A proline sits partway along an exposed strand of the energy transducer TonB from Desulfuromonadales, its nonpolar ring flanked in sequence by leucine and isoleucine. Around it lies a site of hydrophobic side chains, charged residues and accessible backbone, and the binder facing that site is a 118-residue nanobody.

The target sequence: MGEELLQASFGTREGPKVVGLKPEYPLRARRLNKEGLVLVQLHLDRKGKLNQARVVEKAGYGFDEAALTAVKEAKFLPASRNGQSVACLALLPIRFRLRAGL

The starting nanobody: QVQLQESGGGLVQPGGSLRLSCAASGSISSIPIMGWYRQVPGKERELVATILRSDRTLFADSARGRFTISRGNAKNTVYLQMNNLKPEDTAVYYCWSAVGGVDYGGTWGQGTQVTVSS

Predicted complex (target, then binder):
């Protein structure tokens, strides 16, 4: 293992932030009334640029592709450490649910 | 909504071991993805370990080789076995789950203190 990369989480004060995450519900999943959770691992640099996105927990039915597309189109703010922007590896859960499932 | 309850923290000497547990409850429709993060005061919360629905695991480099994560017989409970503890492992440890969050970011427990000191 080479250099140690900060492993961070979305939803914390110092973690990375995502802007404009708008995954499109797959037509096949909607037609079959499927819901799902995709877990994506993101490598963000110290400027918030997305270097890599990898699905680490799949949901099928087109959800995995929809999640990756949304992540690649979103913008990110980098994680911080002691007030300094840093690169990070972060897990982002992306939940797909149907509105009628209230 | 999903609630997470951690336990097992405490004071331990360097080289010692602790086992943390986390139970998920509430509206759980599938085997939850769960994990552990930790936070030293004044610093950001960082990943320690995650266990996926398939029981594959992800570890931070600092934890690999010393810590293991597993599920109990009830698939909504996970354990973090921490061996060969060092003072730098001192932190509040939070259980986290990808299931039960509103949009993203998951759900957090309230945390359990681990202190490694002679």
């Amino acid at each position: 293992m080479g250099e140690e990369l900060l492993q961070a989480s979305f939803g914390t004060r110092e973690g990375p932030k995502v802007v404009g995450l708008k995954p499109e519900y797959p037509l096949r999943a909607r037609r079959l009334n499927k819901e799902g959770l995709v877990l994506v691992q993101l490598h963000l640099d110290r400027k918030g640029k997305l270097n890599q996105a990898r699905v680490v927990e799949k949901a099928g039915y087109g959800f995995d592709e929809a999640a990756l597309t949304a992540v690649k189109e979103a913008k990110f703010l980098p994680a911080s450490r002691n007030g300094q922007s840093v690169a990070c590896l972060a897990l982002l859960p992306i939940r797909f649910r149907l509105r009628a499932g209230l | 909504q999903v609630q997470l309850q951690e336990s097992g923290g405490g004071l331990v000497q360097p080289g010692g071991s602790l086992r943390l547990s986390c139970a998920a409850s509430g509206s759980i429709s599938s085997i939850p993805i769960m994990g552990w993060y930790r936070q030293v005061p004044g610093k950001e919360r960082e990943l320690v370990a995650t266990i996926l629905r398939s029981d594959r695991t992800l570890f931070a480099d600092s934890a690999r080789g010393r810590f293991t994560i597993s599920r109990g017989n009830a698939k909504n409970t996970v354990y973090l076995q921490m061996n060969n503890l060092k003072p730098e492992d001192t932190a509040v440890y939070y259980c986290w789950s990808a299931v039960g969050g509103v949009d993203y970011g998951g759900t957090w427990g309230q945390g359990t203190q681990v202190t490694v000191s002679s």

Every structure and binding effect here comes from a structure prediction model, so treat them as plausible guesses rather than measurements. Residues are numbered sequentially along each chain, not by an antibody scheme.

At the start, the nanobody's CDR3 loop covers that proline, target Pro93, while CDR1 and CDR2 gather around target Glu57. The framework lies against the target's N-terminal loop. Each mutant is made from the best design so far, called the template, and compared with it.

What does Thr50→Lys + Leu52→Tyr do? In CDR2, Thr50 rests on target Leu91, and Leu52 grazes target Leu39, Val56 and Glu57.

Result: Predicted affinity falls sharply, and the model cannot place the nanobody with confidence. A charge beside a leucine may be costly, or the tyrosine too bulky, but the pair leaves the cause open.

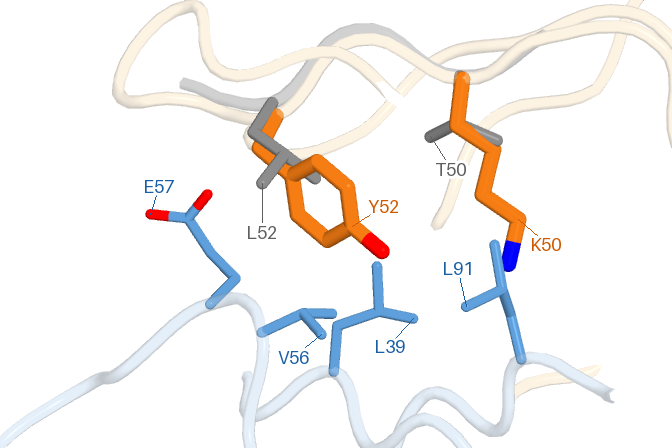
Thr50→Lys + Leu52→Tyr overlaid on the template's pose, with old side chains in gray, new ones in orange, and target Leu39, Val56, Glu57 and Leu91 in blue. Here and below, any dashes link polar atoms that lie close in one sampled model; the description keeps to bonds found in a majority of the models.

How does Ala98→Asn fare? The methyl group of this CDR3 alanine lies against target Pro93.

Result: The change is predicted to impair binding severely, leaving no reliable pose. Asparagine is larger and polar, and probably fits poorly against a ring that offers it no hydrogen bond.

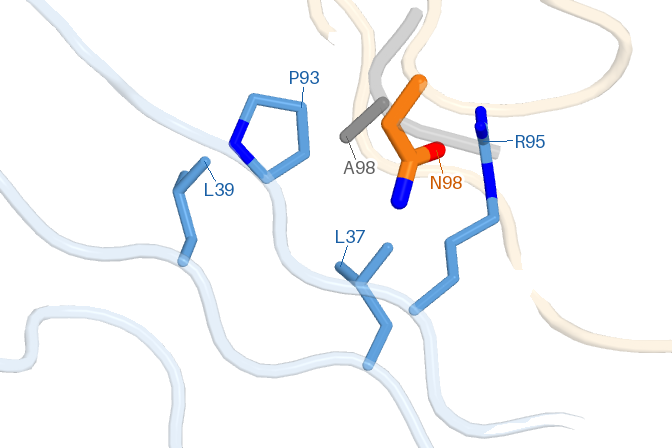
Ala98→Asn with target Leu37, Leu39, Pro93 and Arg95.

What about Leu52→Val + Ser54→Gly + Leu58→Tyr, all in CDR2? Leu52 and Ser54 both brush target Glu57, while Leu58 sits on target Leu91.

Result: This mutant is far inferior by the score. With no trustworthy complex to inspect, the shorter side chain, the looser backbone and the added ring all remain suspects.

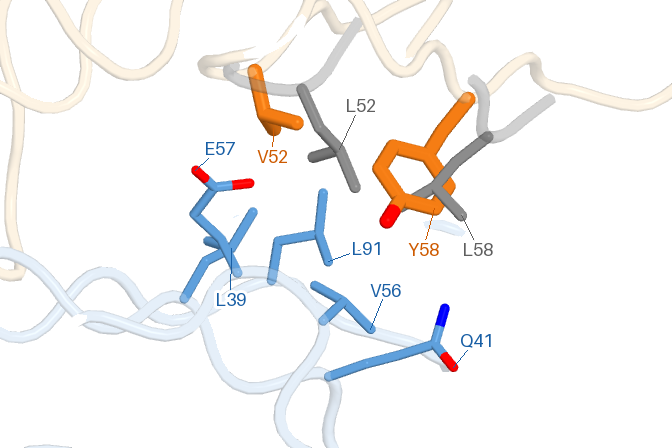
Leu52→Val and Leu58→Tyr with target Leu39, Gln41, Val56, Glu57 and Leu91.

What follows from Gly101→Asp + Tyr104→Val in CDR3? Gly101 only just reaches target Arg95, whereas Tyr104 lies across target Val18, Leu21 and Leu92.

Result: A weaker binder is expected, and its placement is uncertain. Valine is plausibly too short to span that hydrophobic patch, though the aspartate may also contribute.

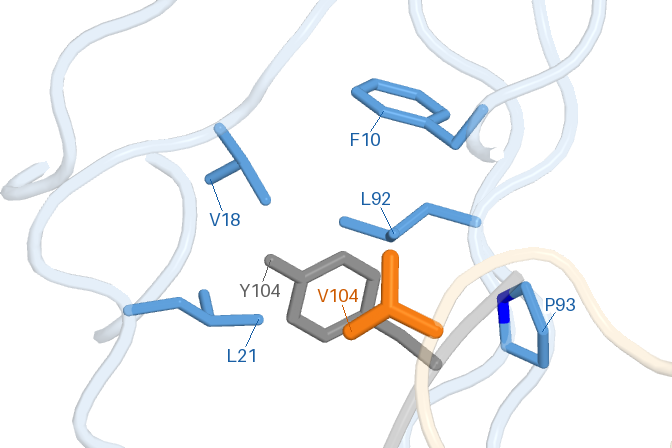
Tyr104→Val with target Phe10, Val18, Leu21, Leu92 and Pro93.

Where does Leu52→Val + Arg53→Tyr + Ser54→Gly lead? Between its lightly engaged neighbors, binder Arg53 forms a salt bridge with target Glu57 and a hydrogen bond to the backbone of target Lys58.

Result: Predicted affinity drops steeply, and no convincing pose emerges. Tyrosine cannot replace the salt bridge, but the other two changes have already appeared in a poor mutant, so its share is unclear.

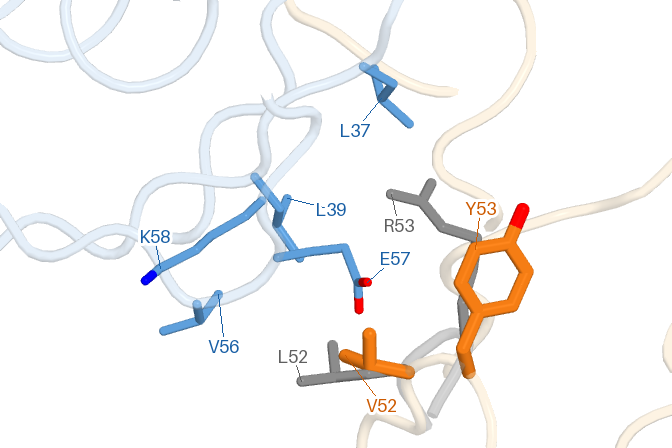
Leu52→Val and Arg53→Tyr overlaid on the template's pose, with target Leu37, Leu39, Val56, Glu57 and Lys58.

And Arg53→Ala + Gly106→Thr? Arg53 pairs with target Glu57, and Gly106 in CDR3 skims target Pro93.

Result: The pair is predicted to impair binding greatly, with the docking left unresolved. Losing the arginine's charge pairing would fit both replacements at position 53, although threonine could also crowd the proline.

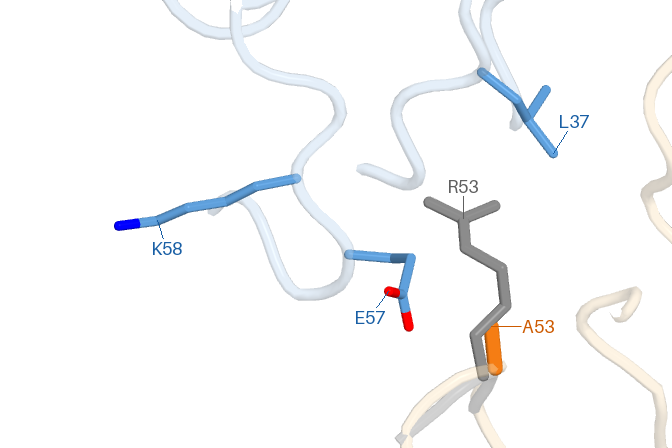
Arg53→Ala overlaid on the template's pose, with target Leu37, Glu57 and Lys58.

What is the effect of Ile33→Val? This CDR1 isoleucine leans on target Leu39 and Glu57.

Result: Predicted affinity is essentially unchanged, and the template keeps isoleucine. Valine contacts target Leu37 and Glu57, while binder Pro32 and Val99 also meet target Leu37, with Val99 reaching target Arg95 too. These contacts may offset the one lost with target Leu39.

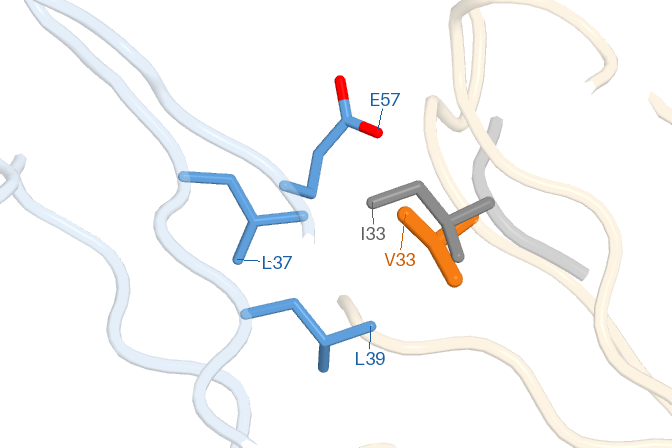
Ile33→Val with target Leu37, Leu39 and Glu57.

How does Leu52→Arg do on its own? The leucine makes only glancing contact with target Leu39, Val56 and Glu57.

Result: The mutant is expected to be a much weaker binder, and the model finds no dependable arrangement. Despite the nearby glutamate, a long, charged side chain may be hard to accommodate beside the target's leucine and valine.

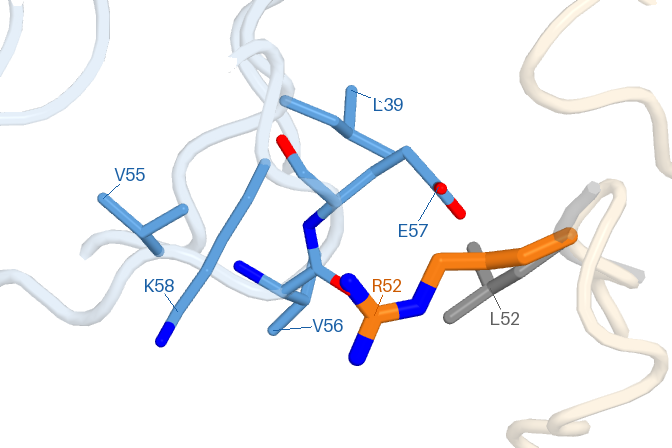
Leu52→Arg overlaid on the template's pose, with target Leu39, Val55, Val56, Glu57 and Lys58.

What happens with Leu52→Phe + Phe59→Arg + Gly106→Glu? All three old residues touch lightly: Leu52 around target Val56, Phe59 at target Gln7, and Gly106 at target Pro93.

Result: The combination is greatly inferior by the score, and its contacts cannot be read reliably. Extra bulk at position 52 or a charge beside the proline could be responsible.

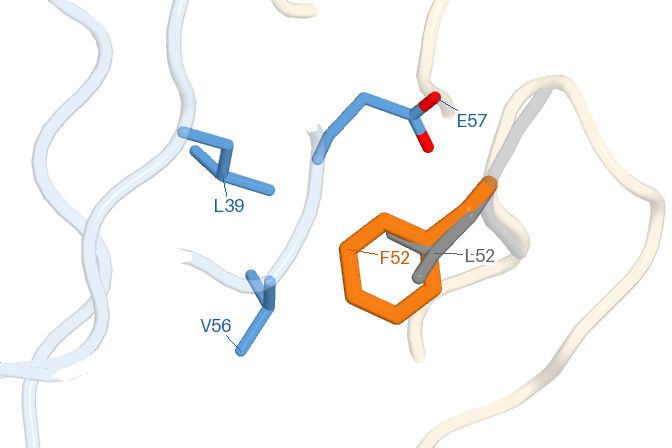
Leu52→Phe overlaid on the template's pose, with target Leu39, Val56 and Glu57.

What does Phe59→Thr do alone? This CDR2 phenylalanine scarcely reaches target Gln7.

Result: Predicted affinity rises sharply, and this mutant becomes the template. Thr59 has no lasting contact with the target, though framework Glu46 now settles against target Leu6. The contacts do not explain so large a gain, which may come from how the neighboring framework sits.

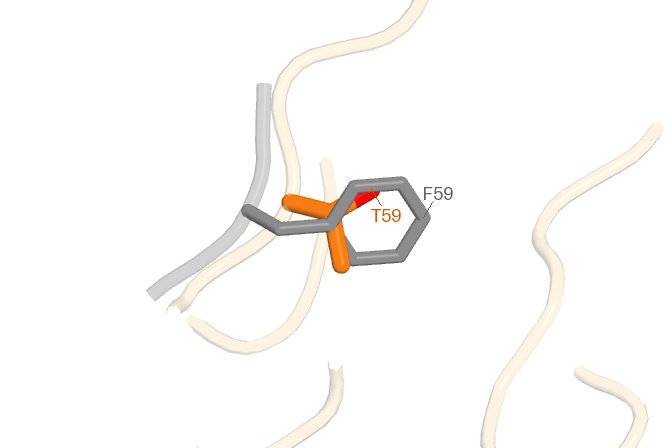
Phe59→Thr, with no target residue close enough to be drawn.

How about Gly100→Leu + Tyr104→Leu? Gly100 brushes target Arg95, and Tyr104 covers target Val18, Leu21 and Leu92.

Result: These changes are predicted to impair binding badly, and no credible pose remains. Leucine may be a poor substitute for a flat ring, or a side chain at position 100 may distort CDR3.

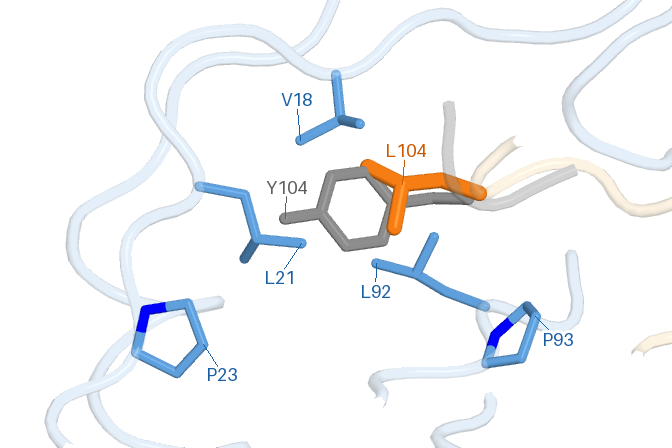
Tyr104→Leu with target Val18, Leu21, Pro23, Leu92 and Pro93.

What comes of Thr59→Phe + Gly101→Arg + Asp103→Val? None of the three old residues touches the target consistently in this template.

Result: Predicted affinity plunges, and the complex is poorly defined. Restoring Phe59 undoes a large predicted gain, which could account for the drop without either CDR3 change being at fault.

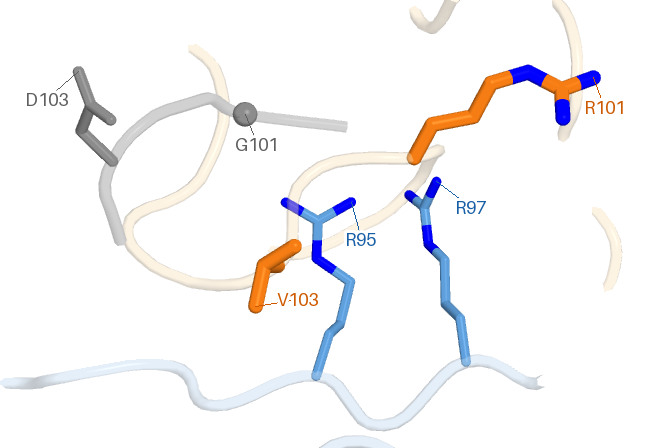
Gly101→Arg and Asp103→Val overlaid on the template's pose, with target Arg95 and Arg97.

And Ser54→Arg + Gly101→Arg + Val102→Gly? Ser54 grazes target Glu57, while Gly101 and Val102 have no regular partner on the target.

Result: This mutant is expected to be a stronger binder, and all three changes enter the template. Arg54 makes no steady contact, Arg101 brushes target Arg97, and Gly102 brushes target Arg95 and Arg97.

More happens elsewhere. Binder Asp103 gains a backbone-to-backbone hydrogen bond with target Arg95, binder Gln39 bonds to target Glu14, and binder Pro32 meets target Leu37. Glycine may let CDR3 bend toward the target strand, but no change is isolated here.

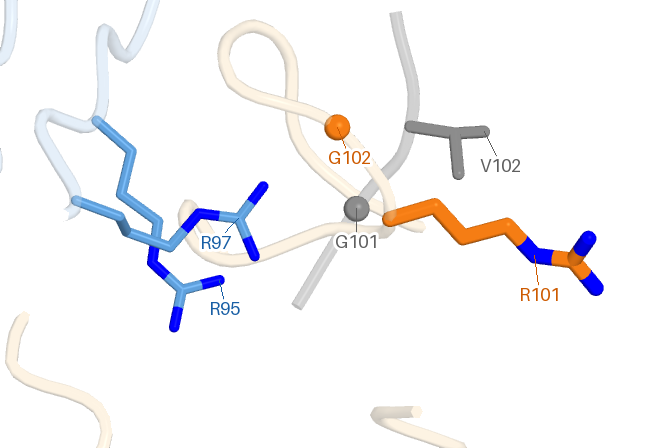
Gly101→Arg and Val102→Gly with target Arg95 and Arg97.

What does Leu58→Tyr + Gly102→Asn + Tyr104→Ser bring? Leu58 currently lacks a stable contact, Gly102 skims target Arg95 and Arg97, and Tyr104 rests on target Val18, Leu21 and Ile94.

Result: By the score it is far inferior, and the model cannot settle on a pose. A small, polar serine would leave the hydrophobic patch uncovered, a likely cost whatever the other changes do.

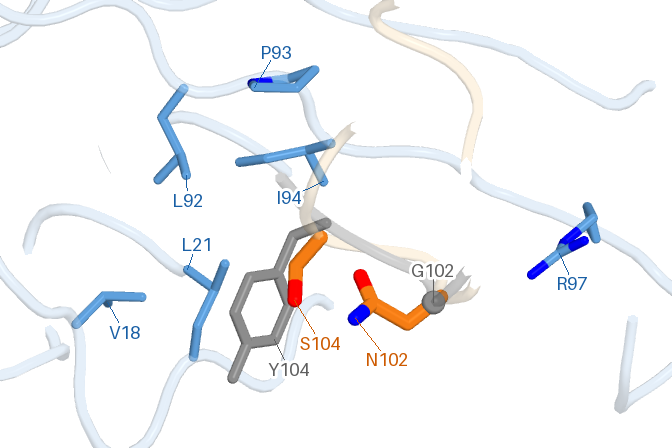
Gly102→Asn and Tyr104→Ser with target Val18, Leu21, Leu92, Pro93, Ile94 and Arg97.

How does Leu52→Lys + Thr57→Leu compare? Leu52 still lightly touches target Leu39, Val56 and Glu57, and binder Thr57 has no consistent contact.

Result: Predicted affinity falls a long way. Both new side chains lie against target Glu57, and Lys52 even forms a salt bridge with it. Binder Leu47 and Ala98 gain contacts too.

However, binder Tyr37 leaves target Ser9, and hydrogen bonds disappear between binder Gln39 and target Glu14 and between binder Arg53 and the backbone of target Leu37. Binder Glu44 also ends up near the like charge of target Glu14. The new salt bridge seems to come at the expense of the wider fit.

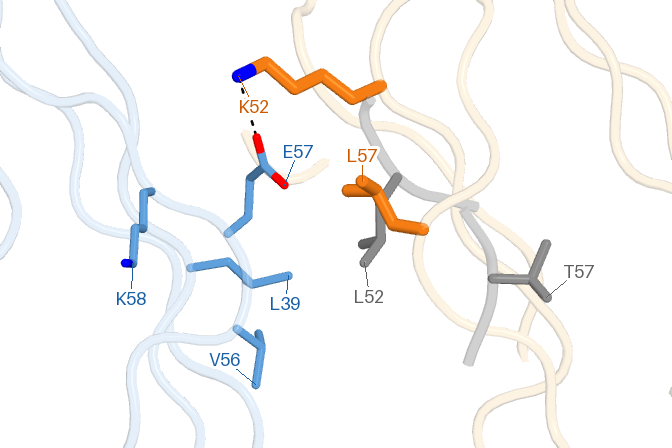
Leu52→Lys + Thr57→Leu with target Leu39, Val56, Glu57 and Lys58.

What about Ile31→Asp + Asp103→Tyr? Ile31 in CDR1 has no steady target contact. Asp103 pairs its backbone with that of target Arg95 and forms salt bridges with target Arg97 and Arg99.

Result: The pair is predicted to improve binding and is carried into the template. Tyr103 gives up the salt bridges but keeps the backbone bond. Binder Ala98 gains contact with target Leu37 and a hydrogen bond from its backbone to target Arg95.

Against that, binder Pro32 leaves target Leu37, and binder Asp61 sits near the like-charged target Glu4. Backbone pairing may matter more than charge at position 103, though Asp31 could also be helping indirectly.

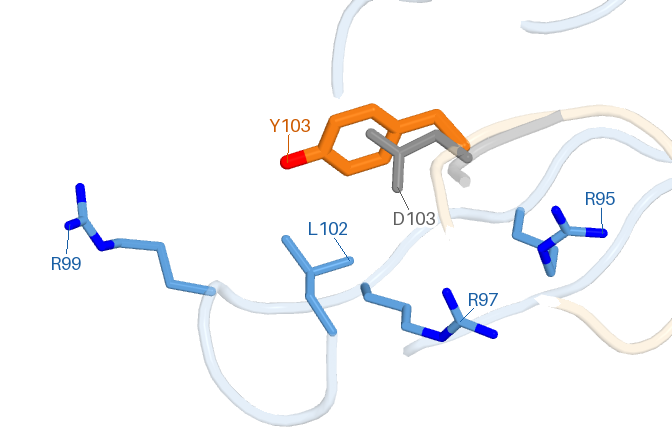
Asp103→Tyr with target Arg95, Arg97, Arg99 and Leu102.

What happens with Val99→Ile? This CDR3 valine is in marginal contact with target Leu37 and Arg95.

Result: The mutant is about level by the score, so valine stays. Isoleucine touches the same residues just as lightly, while binder Thr50 regains contact with target Leu91. The extra carbon apparently finds little to fill.

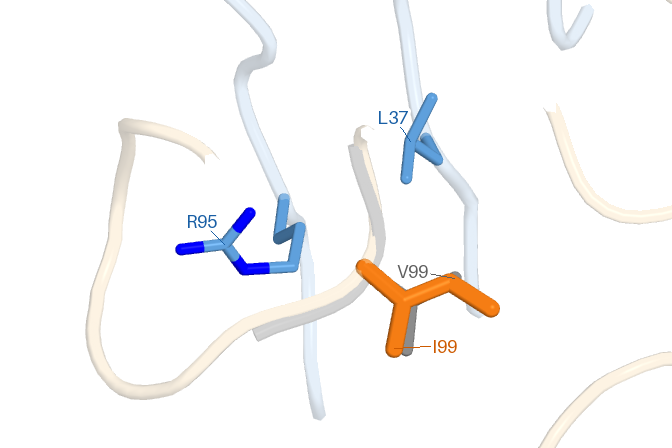
Val99→Ile with target Leu37 and Arg95.

How does Tyr104→Trp + Gly105→Lys fare? Tyr104 covers target Val18, Leu21, Leu92 and Ile94, and Gly105 pairs backbone to backbone with target Pro93. Both also hydrogen-bond through their backbones to target Arg95.

Result: Predicted affinity falls. Tryptophan keeps most of the patch but misses target Ile94, and Lys105 merely grazes target Phe10. The backbone bonds at both positions vanish, as do those from binder Ala98 and Arg101 to target Arg95 and from binder Gly100 to target Arg97. Either larger side chain could be lifting the loop off the strand.

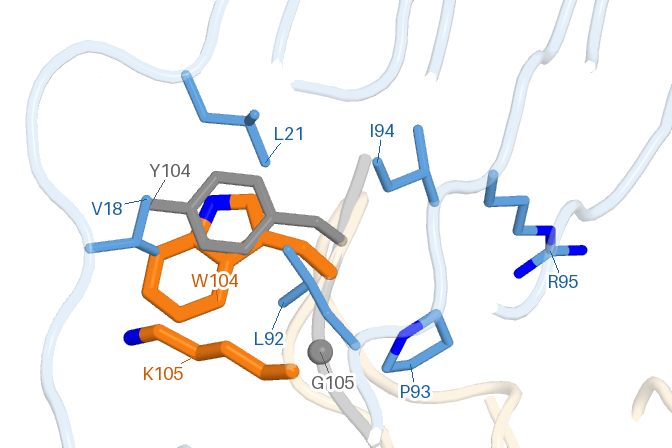
Tyr104→Trp + Gly105→Lys with target Val18, Leu21, Leu92, Pro93, Ile94 and Arg95.

The best design overall carries Ile31→Asp + Ser54→Arg + Phe59→Thr + Gly101→Arg + Val102→Gly + Asp103→Tyr. It is expected to be a much stronger binder than the starting nanobody, and its interface is modelled with confidence.

Its sequence: QVQLQESGGGLVQPGGSLRLSCAASGSISSDPIMGWYRQVPGKERELVATILRRDRTLTADSARGRFTISRGNAKNTVYLQMNNLKPEDTAVYYCWSAVGRGYYGGTWGQGTQVTVSS

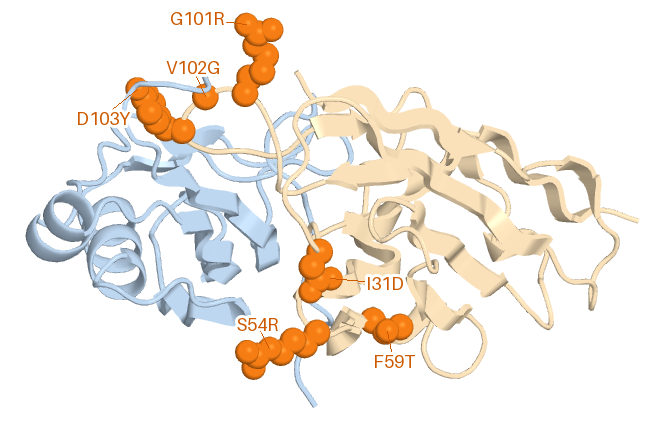
The whole final complex, with the target in pale blue, the binder in pale orange, and side chains that differ from the start as orange spheres.

For this target, the predictions favor a CDR3 whose backbone runs close enough to hydrogen-bond with target Pro93, Arg95 and Arg97. Binder Trp96 and a small, nonpolar Ala98 cover the proline, and glycines at 100, 102 and 105 probably help the loop lie close. Binder Tyr104 spans the neighboring hydrophobic patch. Every mutant replacing it is predicted to be weaker, though each carries other changes too.

In CDR2, they favor Arg53 opposite target Glu57, with leucine at 52 despite its modest contacts. Smaller, aromatic and positively charged replacements of that leucine all occur in far inferior mutants, although only arginine is tested alone. Binder position 59 strongly prefers threonine to phenylalanine, while position 33 in CDR1 accepts isoleucine or valine.

The favored designs also keep the framework on the target's N-terminal loop through binder Tyr37, Glu44 to Leu47, and Trp108, with Glu44 forming a salt bridge to target Arg81. What the predictions discourage is polar bulk against the proline, changes that displace the CDR3 backbone, and a new salt bridge that costs contacts across the rest of the site.